Designing a nanobody against an Acinetobacter AlpA family phage regulatory protein

The starting design was a 126-residue nanobody (VHH): EVQLLESGGGEVQPGGSLRLSCAASGFTFSNFLMSWYRQAPGKQREWVSTIAYFGLWVYAESVKGRFTISRDNAKNTLYLQMSSLRAEDTAVYYCAADNDGDDDSHPSSKDDEDYWGQGTLVTVKP

Its target was an AlpA family phage regulatory protein from Acinetobacter, possibly a single domain of it: MQQYYRMYDLATTAARSSRIYTTKDGKTRIIKGRPEHKGLLPMGESTIWEKVRSGEFPKPIRLSERVTVWRQEDIQNWIESKAKARN

Folding the sequences together gives this model.
């Protein structure tokens, strides 16, 4: 059965601490931190998009304006190709 | 120091089974795609299988349906369960860790380096 992955499923992202900043009108705001997220691949989101643009990672399928996915088969083929090219 | 240490090789009859293990140390195991390769006498090393951090794996066509790759990230160990073994499966089997361009998620002792074990011999008797 063909499975589809979103960027959240593929990418690994580092944990970030919460941060506090002050707006120009003197209000304090919090940018929420996040825990580490382990995706299927050891690459972050920017790295994956960079590789898509350069042709080094399979292009996604856009299911809608807000939903972009990759086929499992395409990810598996990419893994195989990288493994075969490794010295 | 990075180490990949294979074990579980040995002699087996055709149709038999073996389980290979690869103990990893000296790096963040969960940051790596983990692979098995094999090299038969007189041949080039060939890729066997690769497993992602979880839930995704891929096999060379010659071993599909017979070999199962798995990993235990808590024990930093990679496995290869081999079944229905054939004479052509005779080879030295190598564990490999592939740093696939991760730039900031977890520290690595060396960027862009592949790590290899010393290998374990599997012999399938004729």
């Amino acid at each position: 059965m063909q499975q589809y992955y979103r960027m959240y499923d593929l990418a690994t992202t580092a944990a970030r601490s919460s941060r506090i900043y002050t707006t120009k009108d003197g209000k304090t705001r919090i940018i929420k931190g996040r825990p580490e997220h382990k995706g299927l691949l050891p690459m972050g989101e920017s790295t994956i998009w960079e590789k898509v643009r350069s042709g080094e990672f399979p292009k996604p399928i856009r299911l809608s304006e807000r939903v972009t996915v990759w086929r499992q088969e395409d990810i598996q083929n990419w893994i195989e190709s990288k493994a075969k090219a490794r010295n | 120091e990075v180490q990949l240490l294979e074990s579980g090789g040995g002699e087996v009859q055709p149709g038999g089974s073996l389980r290979l293990s690869c103990a990893a140390s000296g790096f963040t195991f969960s940051n790596f795609l983990m692979s098995w390769y094999r090299q038969a006498p007189g041949k080039q090393r060939e890729w066997v299988s690769t497993i992602a951090y979880f839930g995704l794996w891929v096999y060379a066509e010659s071993v599909k349906g017979r070999f199962t790759i798995s990993r235990d990230n808590a024990k930093n160990t990679l496995y290869l369960q081999m079944s229905s073994l054939r004479a052509e499966d005779t080879a030295v089997y190598y564990c490999a860790a592939d740093n696939d361009g991760d730039d900031d998620s977890h520290p690595s002792s060396k960027d862009d380096e592949d790590y290899w074990g010393q290998g374990t011999l599997v012999t399938v008797k004729p």

All structures and binding outcomes here were computed, and none was tested by experiment. Residues are numbered sequentially along each chain, not by an antibody scheme.

The nanobody began with CDR1 and part of CDR2 against the target loop from Lys38 to Pro42. Its Thr50, Leu56 and Val58 rested on the target helix around Ile79, and framework residues Tyr37 and Trp47 met that helix farther along. In CDR3, Asp98, Asp100 and Asp114 formed salt bridges with target Arg86, and Asp100 also paired with target Lys82. Each step made replacements in the running best, initially this design.

Step 1. Isoleucine in place of Leu56, with tyrosine in place of Asp102, left computed binding about level. Leu56 had touched target Tyr5, Leu40, Gln72, Ile75, Gln76 and Ile79, whereas isoleucine, which branches nearer the backbone, kept only Tyr5, Leu40 and Ile75. In CDR3, Tyr102 found target Thr12. A loss may have offset a gain, and neither replacement was kept.

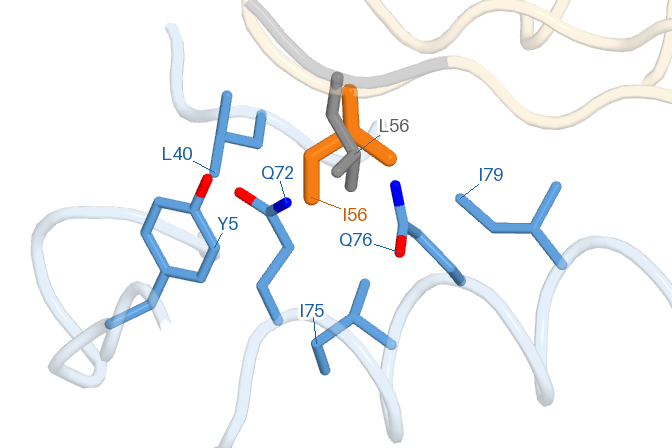
Isoleucine (orange) in place of Leu56 (gray), with target Tyr5, Leu40, Ile75 and Ile79 among the residues in blue. Throughout, dashed lines are the polar contacts of just the one model drawn; the text follows the consensus of the predictions, so the two can differ.

Step 2. With phenylalanine in place of both Thr50 and Leu56, computed binding went down sharply. Both original CDR2 residues had leaned on target Ile79, and the variant could not be placed reliably. Two rings may have been too bulky beside the helix, though neither could be blamed alone.

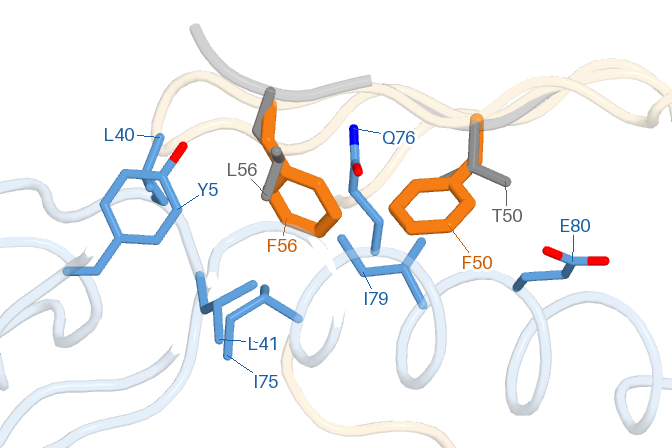
Phenylalanine in place of Thr50 and Leu56, overlaid on the earlier pose near target Leu40, Ile75 and Ile79.

Step 3. Phenylalanine in place of Ala52 made a far poorer predicted binder. This small CDR2 residue had only grazed target Leu40, and enlarging it left no dependable model of the complex. A light contact evidently did not mean there was room for a ring.

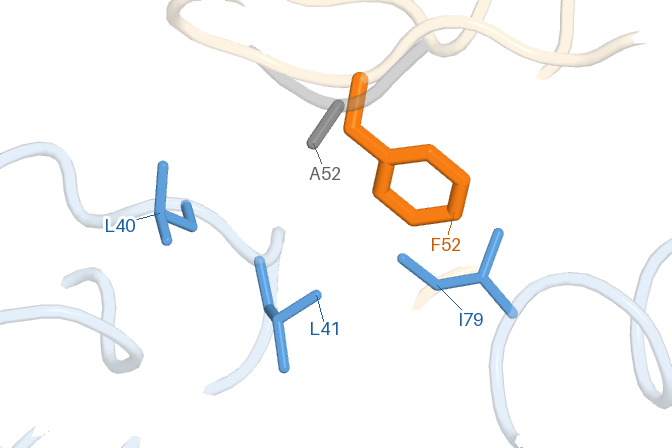
Phenylalanine in place of Ala52, beside target Leu40, Leu41 and Ile79.

Step 4. Glutamine in place of Leu56 was greatly inferior by the score. Leucine had occupied a largely hydrophobic patch including target Tyr5, Leu40, Ile75 and Ile79, and with glutamine the docking became uncertain. Burying a polar amide there probably cost more than it returned.

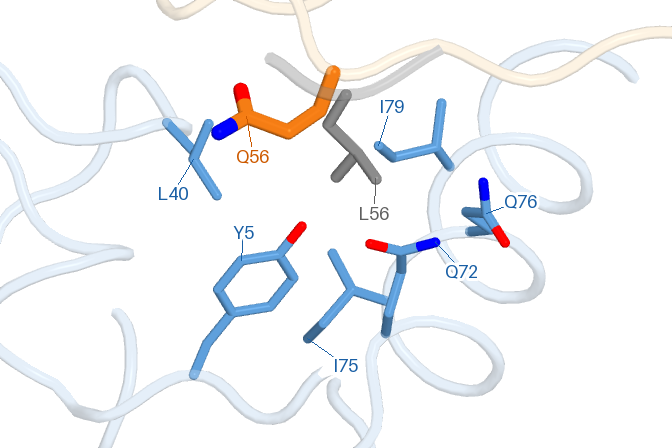
Glutamine in place of Leu56, superimposed on the earlier pose with target Tyr5, Leu40, Ile75 and Ile79.

Step 5. Serine in place of Asn31 made no appreciable difference to computed binding. The shorter CDR1 side chain lost the hydrogen bond to target Lys38, while binder Ala52 settled against target Leu40. That bond therefore seemed dispensable, and the starting design remained the running best.

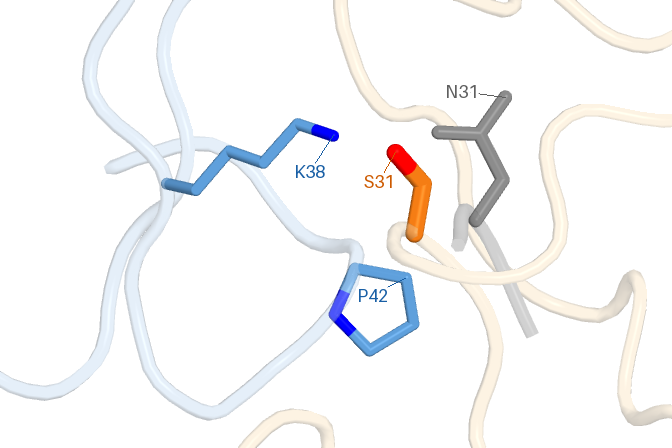
Serine in place of Asn31, near target Lys38 and Pro42.

Step 6. Tyrosine in place of Leu33, together with phenylalanine in place of Ala52, sent computed binding far down. Leu33 in CDR1 had rested on target Pro42, with Ala52 near target Leu40, but no trustworthy arrangement emerged for the variant. Phe52 had been enough to cause such a loss in step 3, so the tyrosine's own effect stayed unknown.

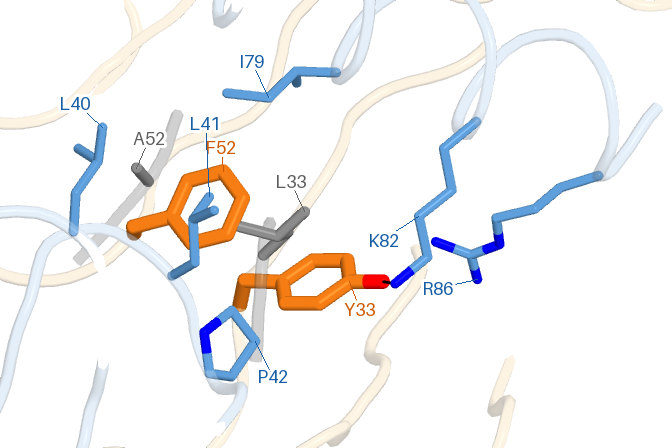
Tyrosine in place of Leu33 and phenylalanine in place of Ala52, with target Leu40, Pro42 and Ile79.

Step 7. Histidine in place of Leu56 gave a much poorer predicted binder. Where leucine had spanned the target's loop and helix, the variant's position could not be established. Like glutamine, the polar imidazole probably suited this oily patch badly, and its flat shape may have added to the mismatch.

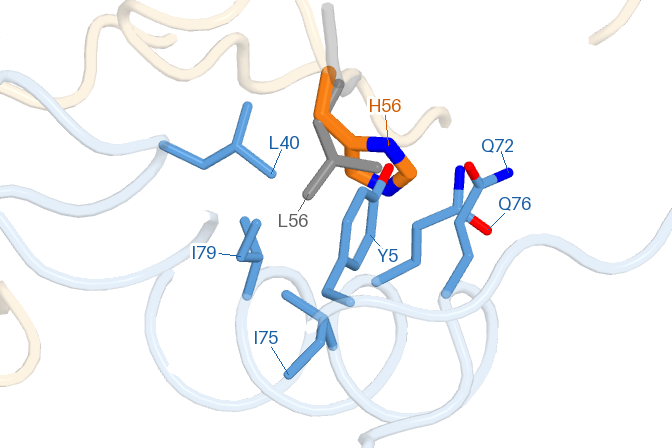
Histidine in place of Leu56, overlaid on the earlier pose among target Tyr5, Leu40, Ile75 and Ile79.

Step 8. With arginine in place of Tyr53 and methionine in place of Phe54, computed binding went up, and this became the running best. Tyr53 had simply lain against target Lys38. Arg53 kept that contact and added hydrogen bonds to target Thr12 and the Gly39 backbone, although it brought two positive charges close. Met54 touched the target loop more lightly than phenylalanine had, and binder Asn31 lost its bond to target Lys38. The new hydrogen bonds plausibly outweighed these costs, but the two CDR2 replacements were not tested separately.

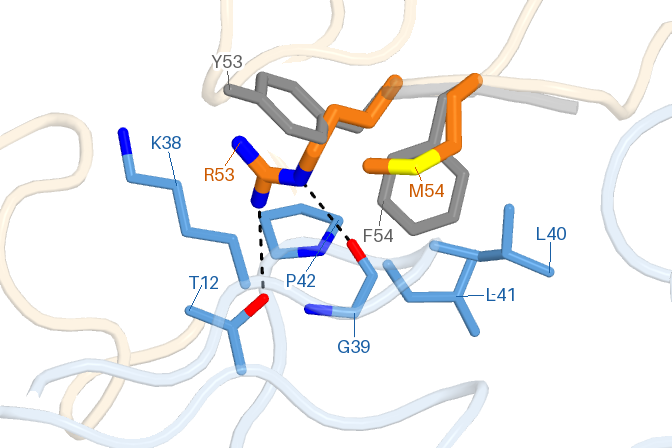
Arginine in place of Tyr53 and methionine in place of Phe54, with target Thr12, Lys38, Gly39 and Leu40.

Step 9. Methionine in place of Leu56, paired with serine in place of Asp98, proved inferior by the score. Leu56 had nestled against the target helix from Gln72 to Ile79, and Asp98 had formed salt bridges with target Lys82 and Arg86. The variant gave no reliable contacts to inspect. Either a more flexible side chain at 56 or the lost charge at 98 could have been responsible.

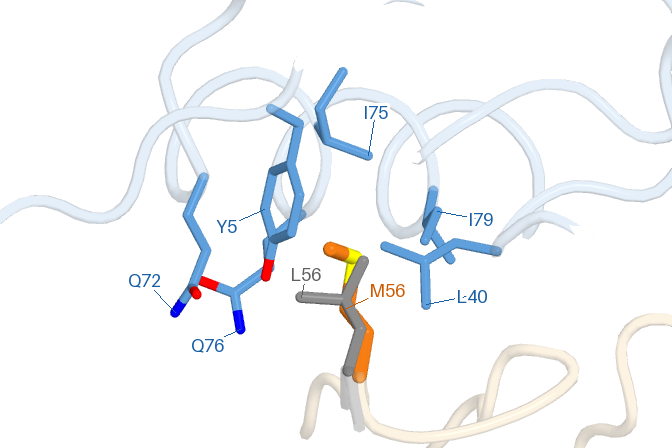
Methionine in place of Leu56, near target Gln72, Ile75, Gln76 and Ile79.

Step 10. Methionine in place of Arg53 produced a better predicted binder and was carried forward. Arginine's hydrogen bonds gave way to packing against target Thr12, Lys38, Leu40, Leu41 and Pro42, plus a backbone-to-backbone hydrogen bond with Leu40. Binder Asn31 regained its bond to target Lys38, and binder Met54 closed onto Lys38 and Gly39. A flexible, uncharged chain apparently fitted this partly hydrophobic loop while relieving repulsion from the lysine.

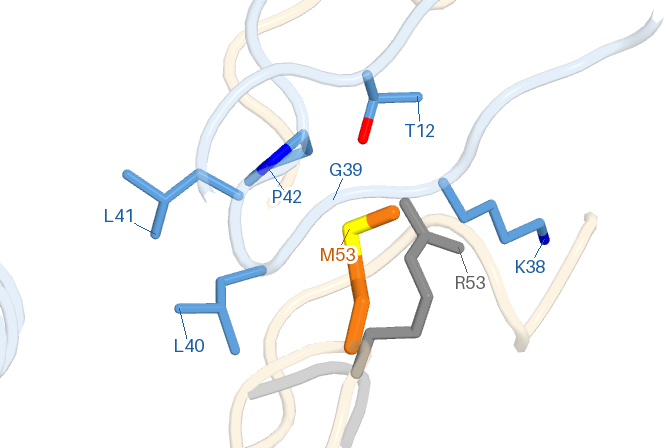
Methionine in place of Arg53, with target Thr12 and the loop from Lys38 to Pro42.

Step 11. Aspartate in place of Gly101 and asparagine in place of Asp102 left the score essentially unchanged, and were not retained. Asp102 had touched target Met43 and hydrogen-bonded to Thr47 and the Gly44 backbone. Asn102 lay against target Pro42 instead, while Asp101 hardly reached the surface. Binder Asp104 and Ser105 lost contacts, but binder Tyr37 gained a hydrogen bond to target Arg86. This stretch of CDR3 seemed able to trade contacts at little cost.

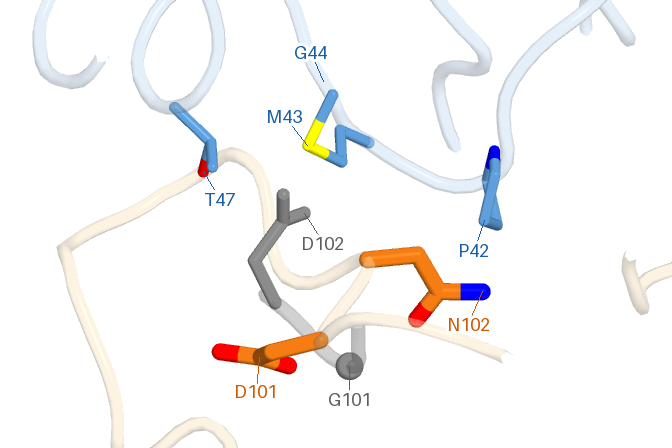
Aspartate in place of Gly101 and asparagine in place of Asp102, near target Pro42, Met43, Gly44 and Thr47.

Step 12. With asparagine in place of Ser30, computed binding held steady and the running best stood. This CDR1 position lost its hydrogen bond to target Lys38, while binder Asp104 gained a salt bridge with target Arg16. As in step 5, an individual bond to that lysine appeared expendable.

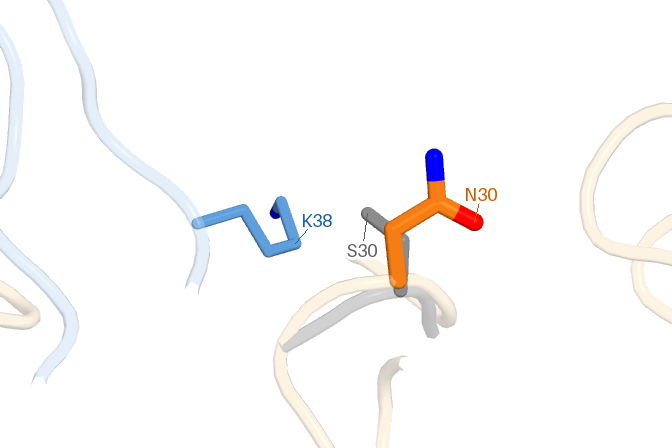
Asparagine in place of Ser30, beside target Lys38.

Step 13. Asparagine in place of Met53, along with arginine in place of Asp104, was far inferior by the score. Asn53 hydrogen-bonded to the target backbone at Gly39 and Leu40 but supplied none of methionine's packing. Arg104 lost the backbone bond to target Ala14 and found no steady partner, and binder Met54 and Asp102 also shed contacts. The result was consistent with a need for hydrophobic packing at 53, although the CDR3 replacement may have contributed.

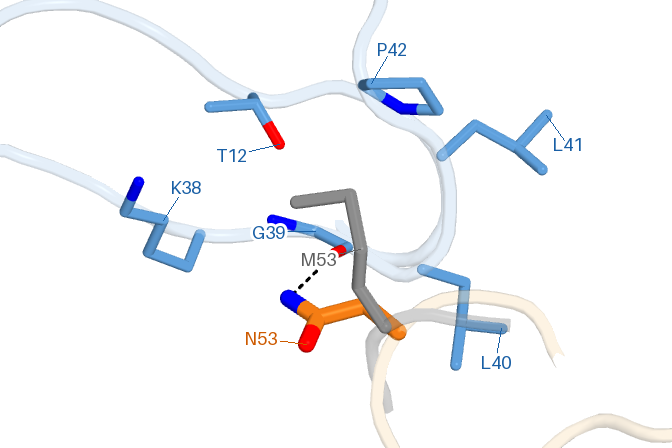
Asparagine in place of Met53, with target Thr12 and the loop from Lys38 to Pro42.

Step 14. Arginine in place of Asp114 was superior by the score and joined the running best. Aspartate had formed a salt bridge with target Arg86. The new CDR3 arginine still lay against that residue and hydrogen-bonded to its backbone, despite their like charges. Other binder aspartates may have satisfied Arg86 already, making the backbone bond the more useful contact, but the contacts explained this gain only in part.

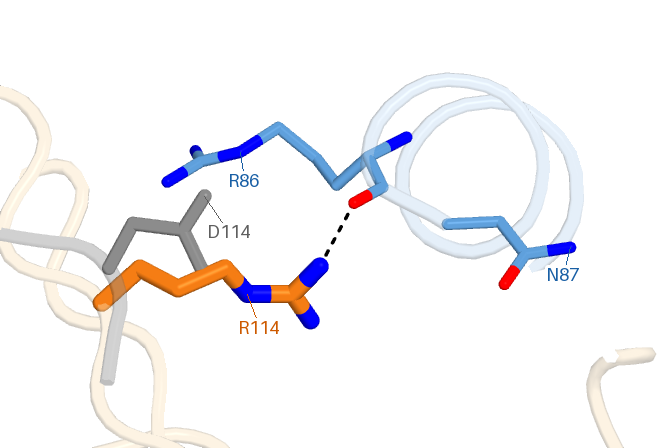
Arginine in place of Asp114, beside target Arg86 and Asn87.

Step 15. Glutamate in place of Asn31 and histidine in place of Met53 drove computed binding steeply down. Asn31 had bonded to target Lys38 and Met53 had covered the adjoining loop, but the variant had no convincing placement. Glutamate could in principle pair with the lysine, so the loss of methionine was the likelier cause, though unproven.

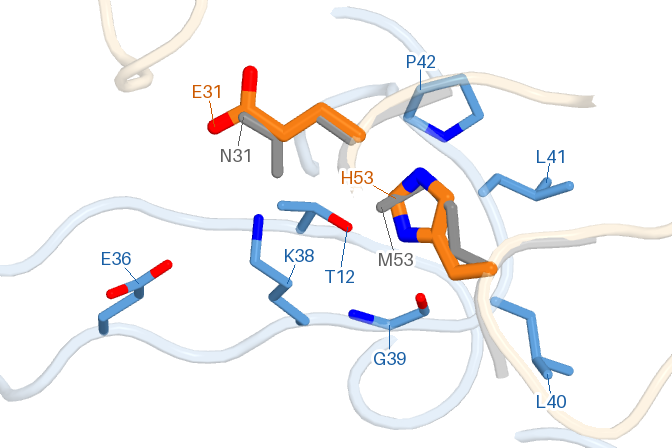
Glutamate in place of Asn31 and histidine in place of Met53, near target Thr12, Glu36, Lys38 and Leu40.

Step 16. Glutamate in place of Asn99, with isoleucine in place of His106, yielded a far poorer predicted binder. Both original CDR3 residues had merely brushed the target. Glu99 remained peripheral, while Ile106 gained packing against target Thr12 and Pro42. Elsewhere, binder Tyr37, Arg45 and Met54 lost contacts with target Ala83, Asn87 and Lys38, respectively. The nanobody may have shifted as a whole, since the local contacts did not account for so large a drop.

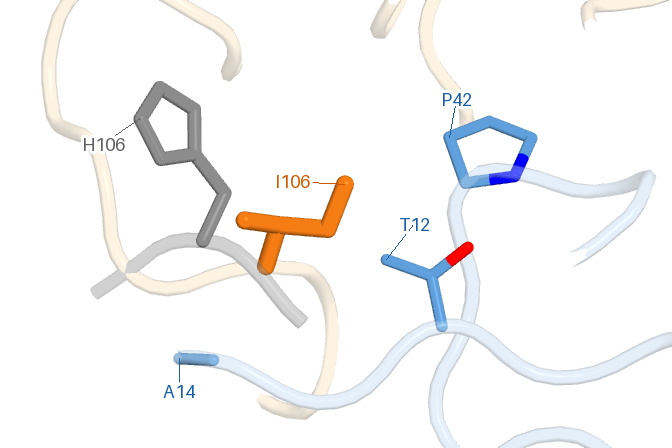
Isoleucine in place of His106, with target Thr12, Ala14 and Pro42.

Step 17. With tryptophan in place of Leu33 and lysine in place of Arg114, computed binding went down. Leucine had touched only target Pro42, whereas tryptophan also reached Leu41, Trp78 and Ile79 and bonded to the Leu40 backbone. Lys114, however, scarcely met target Arg86. Binder Tyr37, Ala97 and Asp98 gained contacts with that arginine, while binder Tyr37 and Arg45 lost contacts with target Asn87. Losses at the target's end may have outweighed the ring's additions, but neither replacement was isolated.

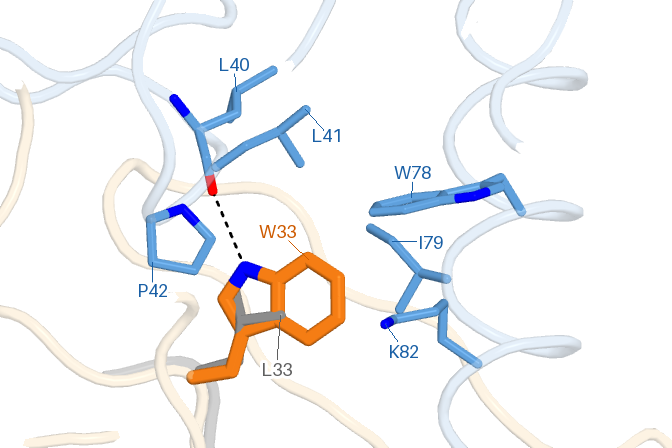
Tryptophan in place of Leu33, among target Leu40, Leu41, Pro42, Trp78 and Ile79.

The overall best was the design from step 14, with methionine in place of both Tyr53 and Phe54 and arginine in place of Asp114. It was a far better predicted binder than the start, with a confidently modelled interface.

Its sequence was: EVQLLESGGGEVQPGGSLRLSCAASGFTFSNFLMSWYRQAPGKQREWVSTIAMMGLWVYAESVKGRFTISRDNAKNTLYLQMSSLRAEDTAVYYCAADNDGDDDSHPSSKDDERYWGQGTLVTVKP

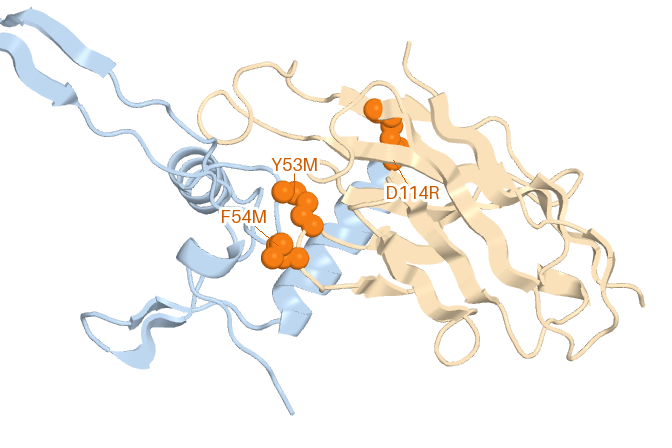
The final complex, with the target pale blue, the binder pale orange and the side chains that differ from the start as orange spheres.

Overall, the predictions favored hydrophobic CDR2 side chains against the target's Lys38 to Pro42 loop and neighbouring helix. Binder position 53 did best with a flexible methionine, accompanied by Met54. Position 56 suited a branched aliphatic residue such as leucine, and position 52 a small one. At the target's end, the favored design set binder Asp98, Asp100 and Asp112 against target Lys82 and Arg86, with binder Arg114 reaching the Arg86 backbone. Framework Tyr37, Arg45, Trp47 and Trp116 covered the target from Glu80 to Asn87.

The predictions disfavored a bulky ring at binder position 52 and polar side chains at 56. Paired replacements argued more tentatively against rings at 50 and 56, asparagine or histidine at 53, and gaining local packing at the expense of framework contacts. Individual hydrogen bonds from binder positions 30, 31 and 102 appeared to matter much less.